Fitting a nanobody to a putative pterin-4-alpha-carbinolamine dehydratase

A surface that mixes hydrophobic side chains, charged groups and exposed backbone poses a chemical problem: a binder must cover the greasy parts without leaving polar groups stripped of water and short of partners. The site considered here, formed by helices and loops of a putative pterin-4-alpha-carbinolamine dehydratase from the Patescibacteria group, is such a surface. The binder is a nanobody of 113 residues.

Target sequence: MKIHLTDKKCVACEGGIPPLTPDEIAVFQPQVSEWIVSKDGLSISRELTFKDFKEAVSFLNEVANVAEEEGHHPDINLHAFRKVSITLSTHAISGLSENDFIVAAKIDQLV

Starting nanobody: QVQLQESGGGLVQAGGSLRLSCAASGNIDSIYIMGWYRQAPGKEREFVAAISSDGNTGYADSVKGRFTISRDNAKNTVYLQMNSLKPEDTAVYYCASTVRLYWGQGTQVTVSS

Predicted starting complex, target first:
């Protein structure tokens, strides 16, 4: 059966699963190619620029809906009135999990 | 729960080829990534190759160009085609899913000089 990343649901990451290694991240990354892996490999981020403040805020409300549905929440920075930075990581494991890539892929569907 | 069963290991001469298989069963809808790891005697388990259900692949530097990972989604099976085998490829090869959450029992690959 072929399963797409956006078909998956986030699963609570309360330990017992080590963070993704660079080799594993490289297998996920092509599905979220607009996202940048941090130098330490512990987070992924995407920068977006919108037409105006209202469109940026509207997008963030859609991101909030995805985050609440999945139970996995990004860090969000809205600056320069129309620029948004979204950062995903999994604090329970101090690194990246499959959940980060699931949410990233779902956020990409909003763009 | 996911069950993984490796097969295809054995004894092969240097320069030869083997094809390993890993069949997945159980809650297979939870599996996005499957991969291969190996452990030689006295060494730590190391990454070999992985493939996503979307077909994205990754390889350890030591096997690039010699090993090819592939996936048959209809059979829920992942294959590792190992060509140009070297004695240093001798190890127990383990199949793993969902980033090392589930493991198979391992299959021995022995490459003789």
């Amino acid at each position: 059966m072929k399963i797409h990343l956006t078909d998956k649901k986030c699963v609570a990451c309360e330990g017992g699963i080590p963070p993704l290694t660079p080799d594993e991240i490289a297998v996920f990354q092509p599905q979220v190619s607009e996202w940048i892996v941090s130098k330490d490999g512990l987070s992924i981020s995407r920068e977006l620029t919108f037409k105006d403040f209202k469109e940026a805020v509207s997008f963030l409300n859609e991101v909030a809906n995805v985050a609440e549905e999945e139970g996995h929440h990004p860090d969000i920075n809205l600056h320069a009135f129309r620029k948004v930075s979204i950062t995903l990581s999994t604090h329970a494991i101090s690194g990246l999990s499959e959940n980060d890539f699931i949410v990233a892929a779902k956020i990409d569907q909003l763009v | 729960q996911v069950q993984l069963q490796e097969s295809g290991g054995g004894l092969v001469q240097a320069g030869g080829s083997l094809r390993l298989s890993c069949a997945a069963s159980g809650n297979i809808d939870s599996i996005y990534i499957m991969g291969w790891y190996r452990q030689a005697p006295g060494k730590e388990r190391e990454f070999v190759a992985a493939i996503s259900s979307d077909g994205n692949t990754g390889y350890a530097d030591s096997v690039k160009g010699r090993f090819t990972i592939s996936r048959d989604n209809a059979k829920n099976t992942v294959y590792l085609q190992m060509n140009s085998l070297k004695p240093e490829d001798t190890a127990v090869y383990y199949c793993a899913s969902t980033v090392r959450l589930y493991w198979g029992q391992g299959t021995q690959v022995t490459v003789s000089s």

Nothing here is measured in an assay; every structure and every effect on binding is a model's prediction. Residues are numbered sequentially along each chain, not by an antibody convention. Each design makes one substitution in the parent, meaning the best nanobody so far.

1. Briefly, what does D54->Y in the nanobody's CDR2 do to predicted binding? It impairs it severely. The aspartate hydrogen-bonds to target H4 and rests against target Q31, whereas the tyrosine variant cannot be placed reliably on the target. A large ring may not fit where a short polar side chain sits, and the starting nanobody remains the parent.

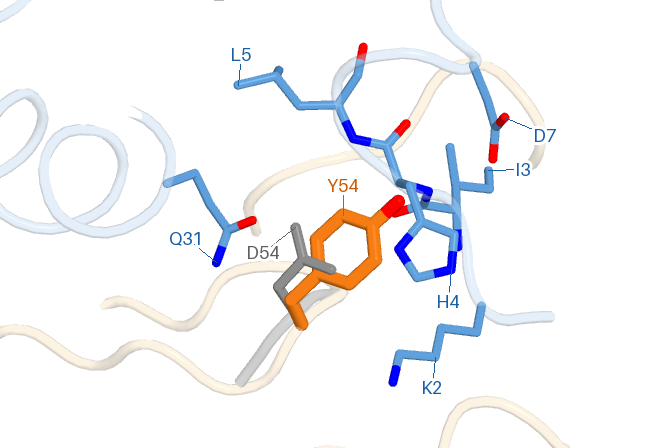
D54->Y laid onto the parent's pose, with the old side chain gray, the new one orange and target residues, including H4, L5 and Q31, blue. Each close-up shows one of several predicted models, with close polar atoms joined by dashes; the text follows the consensus of the predictions, so the two can differ.

2. Which is predicted to bind more tightly, the parent or a design with L101->D in CDR3? The parent is. Leucine lies against target I17, a hydrophobic pairing, while aspartate finds no lasting partner. Other contacts shift too, but the simplest inference is that a carboxylate is a poor cover for this greasy spot.

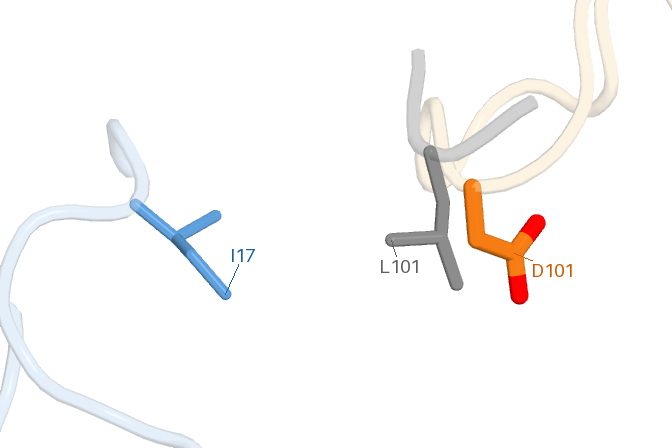
L101->D beside target I17.

3. Does predicted binding rise after G58->N in CDR2? Yes, it rises. Glycine only grazes target V27, but asparagine reaches far enough to hydrogen-bond with the backbone of target D23 and lean on target A26. The amide seems to use previously empty space beside the helix. This design becomes the parent.

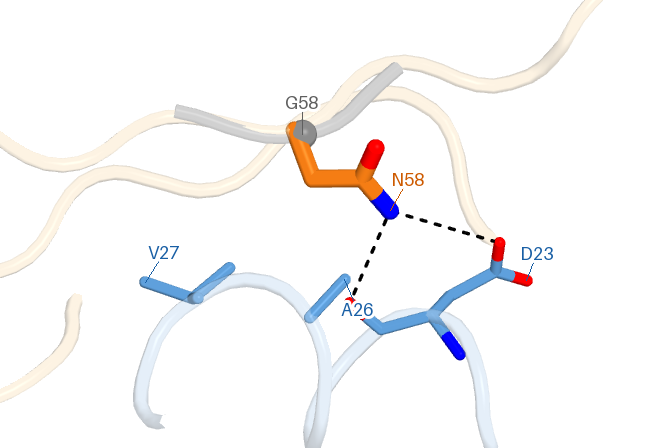
G58->N with target D23, A26 and V27.

4. What is the expected effect of D54->Y now that the parent carries N58? It is expected to diminish binding greatly. Here the aspartate hydrogen-bonds to target H4 and the backbone of target L5, and touches target Q31. With tyrosine, no dependable complex emerges, so the added asparagine apparently cannot compensate. The parent stays.

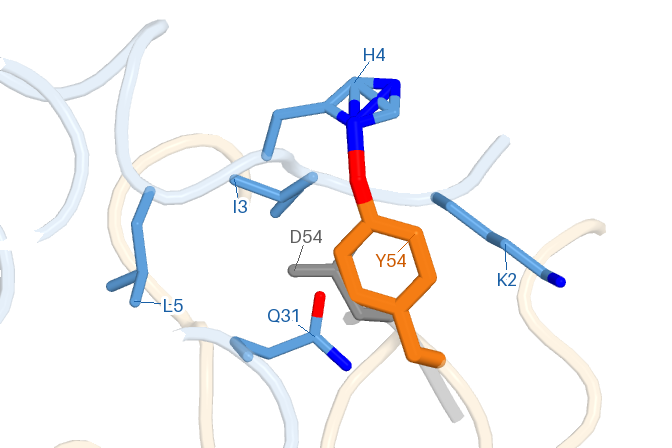
D54->Y among target K2, I3, H4, L5 and Q31.

5. In short, how does D29->N in CDR1 affect modelled binding? It has essentially no effect. Aspartate brushes target M1 and I3, and the similarly shaped asparagine settles against M1. The negative charge therefore seems to matter little in this parent, which is kept.

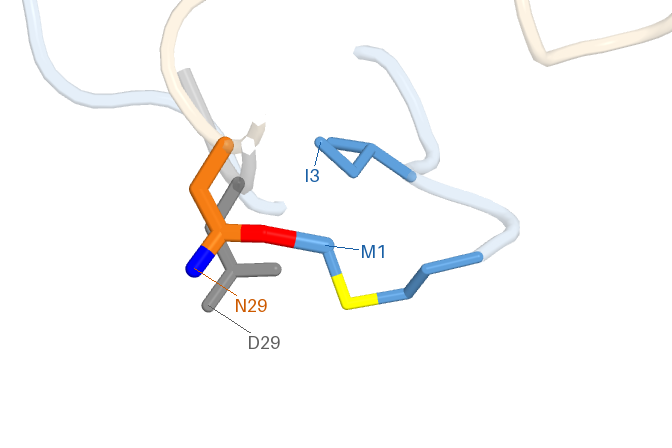
D29->N near target M1 and I3.

6. Between the parent and a design with Y32->D in CDR1, which has the stronger predicted binding? The parent does, by a wide margin. The tyrosine contacts target H4, L5, K8 and F28, bridging the N-terminal segment and a helix. Aspartate yields no trustworthy pose, probably because a small charged group cannot replace that broad aromatic surface.

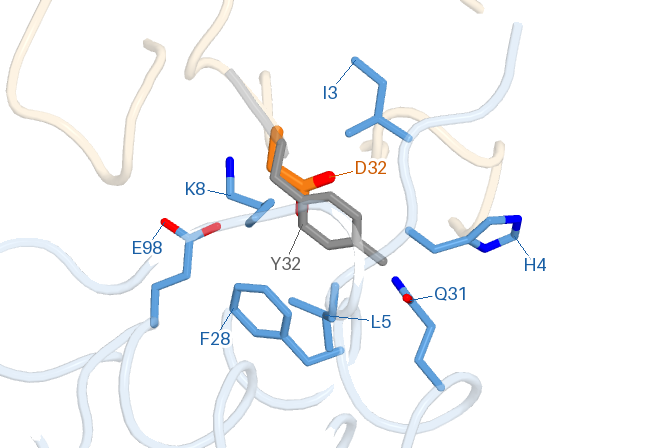
Y32->D with target residues including H4, L5, K8 and F28.

7. Does computed binding increase with S52->R in CDR2? No, it falls sharply. Serine makes only glancing contact with target V27, and the arginine variant has no convincing placement. Light contact need not mean spare room: a long, charged side chain may crowd the helix here. The parent keeps its serine.

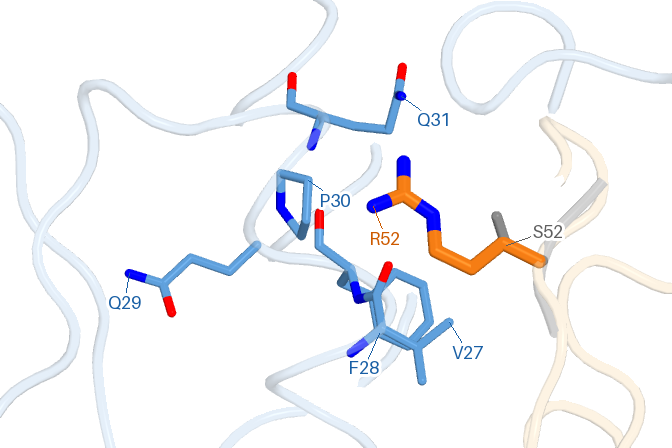
S52->R laid onto the parent's pose, near target V27, F28, P30 and Q31.

8. What should we expect from D29->V in CDR1? Binding is predicted to be much weaker, so the parent stands. Aspartate skims target M1 and I3, valine skims only I3, and the nanobody's framework N73 loses contact with target K2. These small changes do not explain so large a drop. Since asparagine is tolerated, valine's branched, nonpolar shape may disturb the loop.

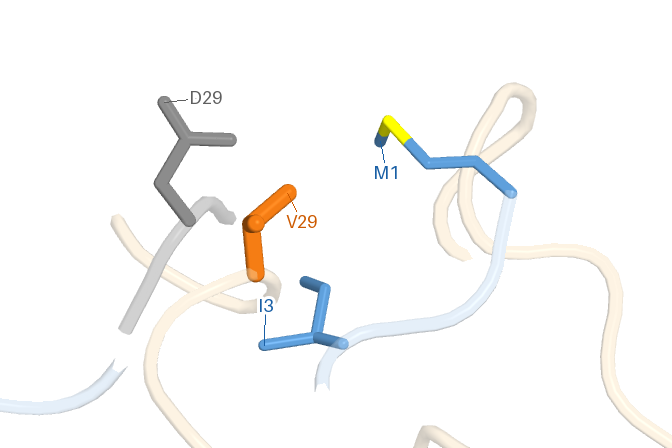
D29->V near target M1 and I3.

9. Put briefly, what does S53->E in CDR2 do to predicted binding? It improves it. Serine touches target I3 and hydrogen-bonds to its backbone; glutamate instead lies along target H4 and forms a salt bridge with target K8. Nanobody neighbors adjust: D29 replaces S30 in bonding to K8, D54 switches its H4 bond to that residue's backbone, and N56 loses its bond to target Q31. The new charge pair plausibly drives the gain, and E53 is carried forward.

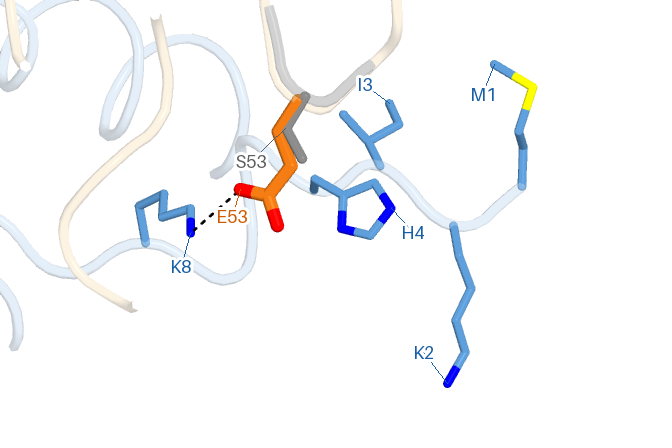
S53->E with target residues including I3, H4 and K8.

10. Set I33->T in CDR1 against the parent: which should bind more tightly? The prediction favors the parent. Isoleucine covers target V27 and F28, while threonine retains only F28. Hydrogen bonds gained elsewhere do not rescue the design, which suggests that this patch needs a larger, nonpolar partner.

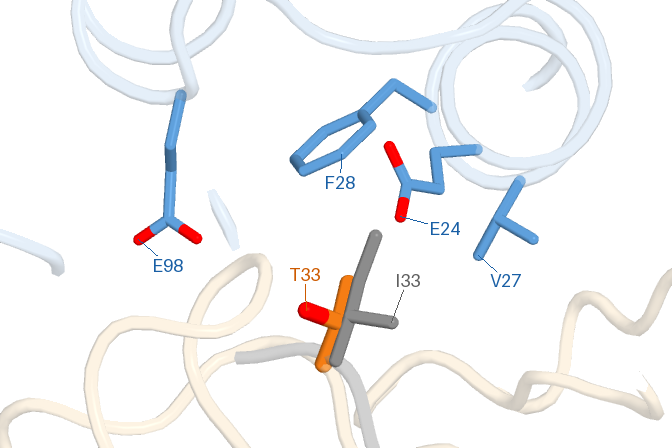
I33->T with target E24, V27, F28 and E98.

11. Does modelled binding rise after E53->N in CDR2? No, it falls. Asparagine touches target M1 and I3 and bonds to the I3 backbone, much as serine does, but the salt bridge to target K8 is gone. This supports the inference that the charge pair is worth more than the backbone bond. Glutamate stays.

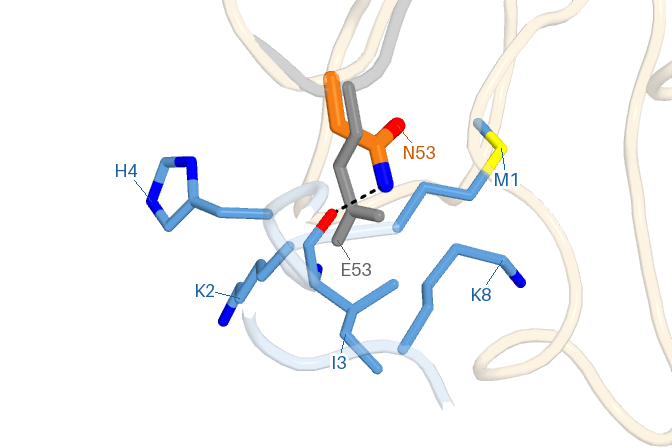
E53->N with target residues including M1, I3, H4 and K8.

12. What is the expected effect of A50->V in CDR2? It is expected to weaken binding greatly. Alanine just reaches target V27, and valine grazes target D23 and E24 as well. Neighboring nanobody residues even gain contacts, so the contacts do not account for the loss. Extra bulk may strain the fit against the helix, and the parent is unchanged.

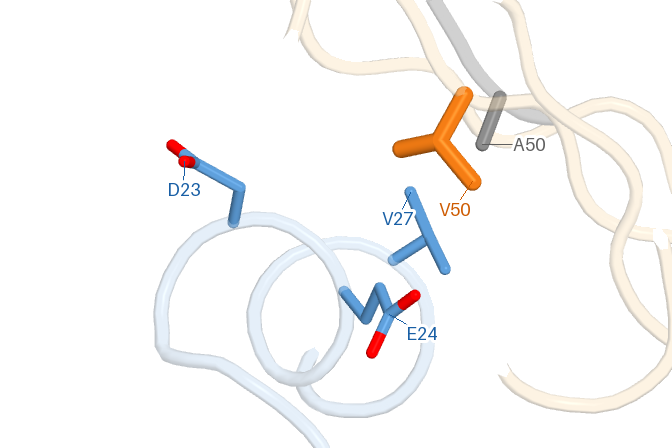
A50->V facing target D23, E24 and V27.

13. In brief, how does I33->G in CDR1 affect computed binding? It impairs it. Isoleucine's contacts with target V27 and F28 vanish, and glycine makes no persistent contact of its own. As with threonine, the likely cost is lost hydrophobic cover, so the parent retains I33.

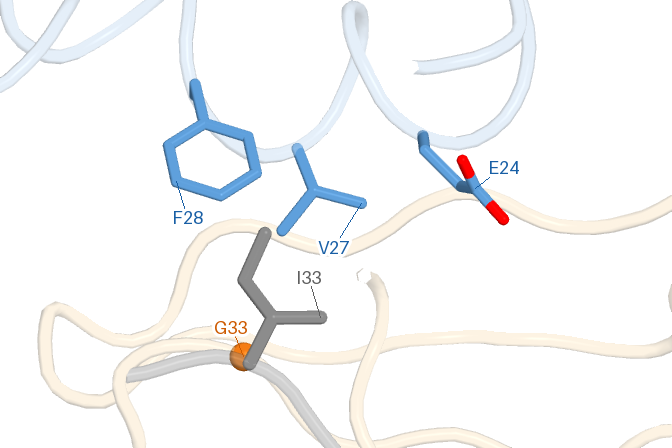
I33->G with target E24, V27 and F28.

14. Which is modelled to hold the target more tightly, the parent or a design with Y32->N in CDR1? The parent is, by far. Without the ring that spans target H4, L5, K8 and F28, no reliable binding arrangement appears. Neutral asparagine fares much like aspartate, pointing to the missing ring more than to charge.

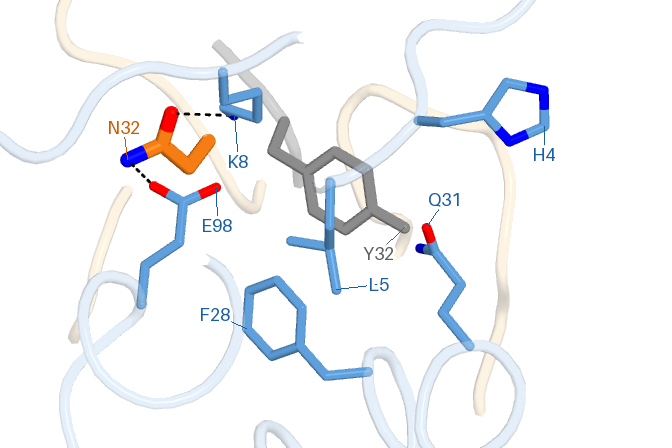
Y32->N with target residues including H4, L5, K8 and F28.

15. Does predicted binding go up with D54->H in CDR2? No, it drops steeply. Aspartate now nestles among target I3, H4 and Q31 and hydrogen-bonds to the backbone of target H4 and L5. The histidine variant's placement is uncertain; its ring probably cannot reproduce the compact carboxylate's geometry. The parent stays.

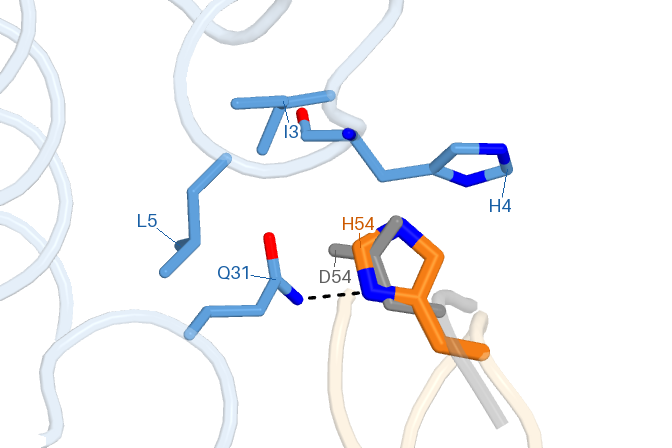
D54->H among target I3, H4, L5 and Q31.

16. What effect is expected from D54->R at the same position? Binding is expected to diminish greatly, and aspartate is kept. The parent's bonds to the backbone of target H4 and L5 give way to a complex that cannot be modelled with confidence. Tyrosine, histidine and arginine are all larger and all lack the carboxylate, so size, charge or both may be responsible.

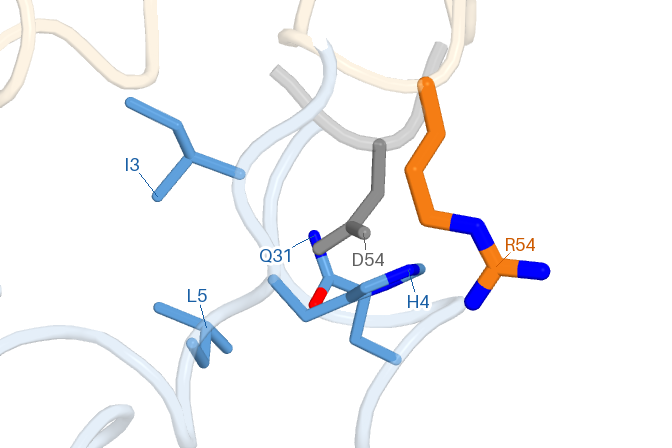
D54->R among target I3, H4, L5 and Q31.

17. Briefly, what does V99->A in CDR3 do to predicted binding? It improves it. Valine rests on target L20, whereas alanine gives up that contact and hydrogen-bonds through its own backbone to target E24. Nanobody T98 gains contact with target E98 and nanobody N56 bonds to target Q31, although framework Y37 loses its bond to E24. The smaller side chain may let the loop settle more favorably. This design becomes the parent.

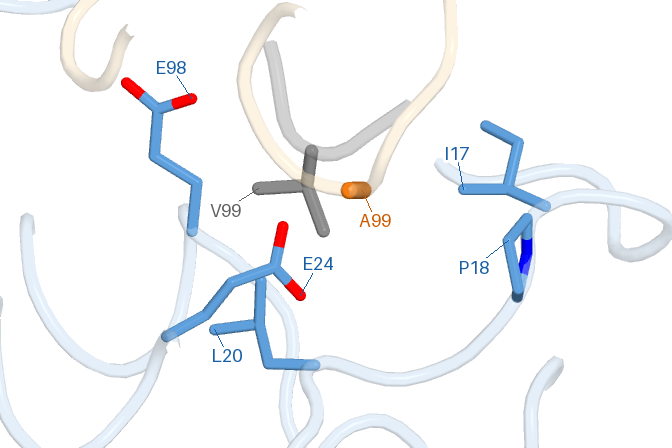
V99->A with target residues including L20, E24 and E98.

18. Compare E53->R in CDR2 with the parent: which is predicted to bind more tightly? The parent is. Glutamate contacts target H4 and pairs with target K8, while arginine lies only against target I3. Nanobody Y32 and D54 also lose some packing around H4. Reversing the charge removes the salt bridge and may add repulsion from the lysine.

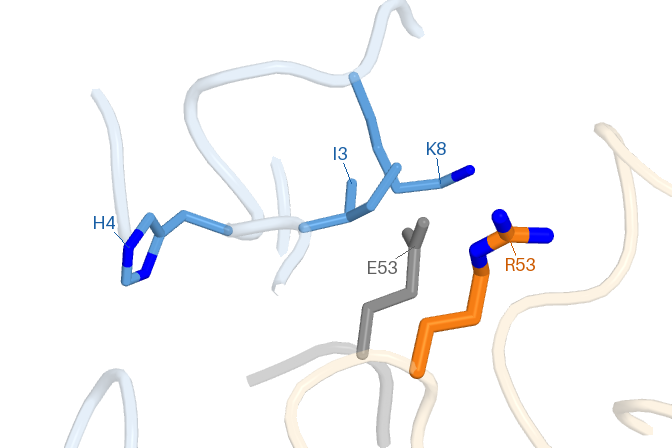
E53->R with target I3, H4 and K8.

The best design overall carries G58->N, S53->E and V99->A. It is predicted to bind far better than the starting nanobody, and its interface is modelled with confidence.

Final nanobody: QVQLQESGGGLVQAGGSLRLSCAASGNIDSIYIMGWYRQAPGKEREFVAAISEDGNTNYADSVKGRFTISRDNAKNTVYLQMNSLKPEDTAVYYCASTARLYWGQGTQVTVSS

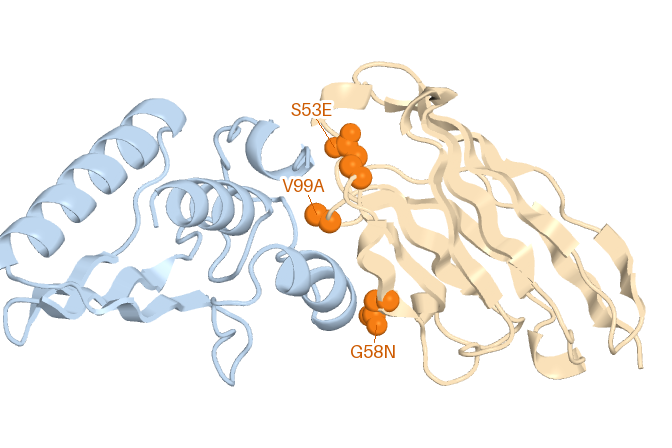
The whole final complex, with the target pale blue, the nanobody pale orange and the side chains that differ from the start as orange spheres.

What, then, does this target want from a binder? The predictions favor hydrophobic cover supported by well-placed polar groups. The cover comes from the nanobody's aromatic Y32 across target H4, L5, K8 and F28, its I33 over target V27 and F28, and its L101 against target I17.

In CDR2, the predictions favor a compact aspartate at 54 for the backbone of target H4 and L5, a glutamate at 53 for target K8, and an asparagine at 58 for the backbone of target D23. In CDR3, they prefer alanine to valine at 99, where the backbone bonds to target E24. Nanobody R100 forms a salt bridge with that same glutamate, though no substitution tests its importance.

They disfavor small polar replacements for the nanobody's Y32, I33 or L101, glycine at 33, loss of the negative charge at 53, and valine at 29. They also strongly disfavor the larger side chains tried at 50, 52 and 54, even where the original residue makes little contact with the target.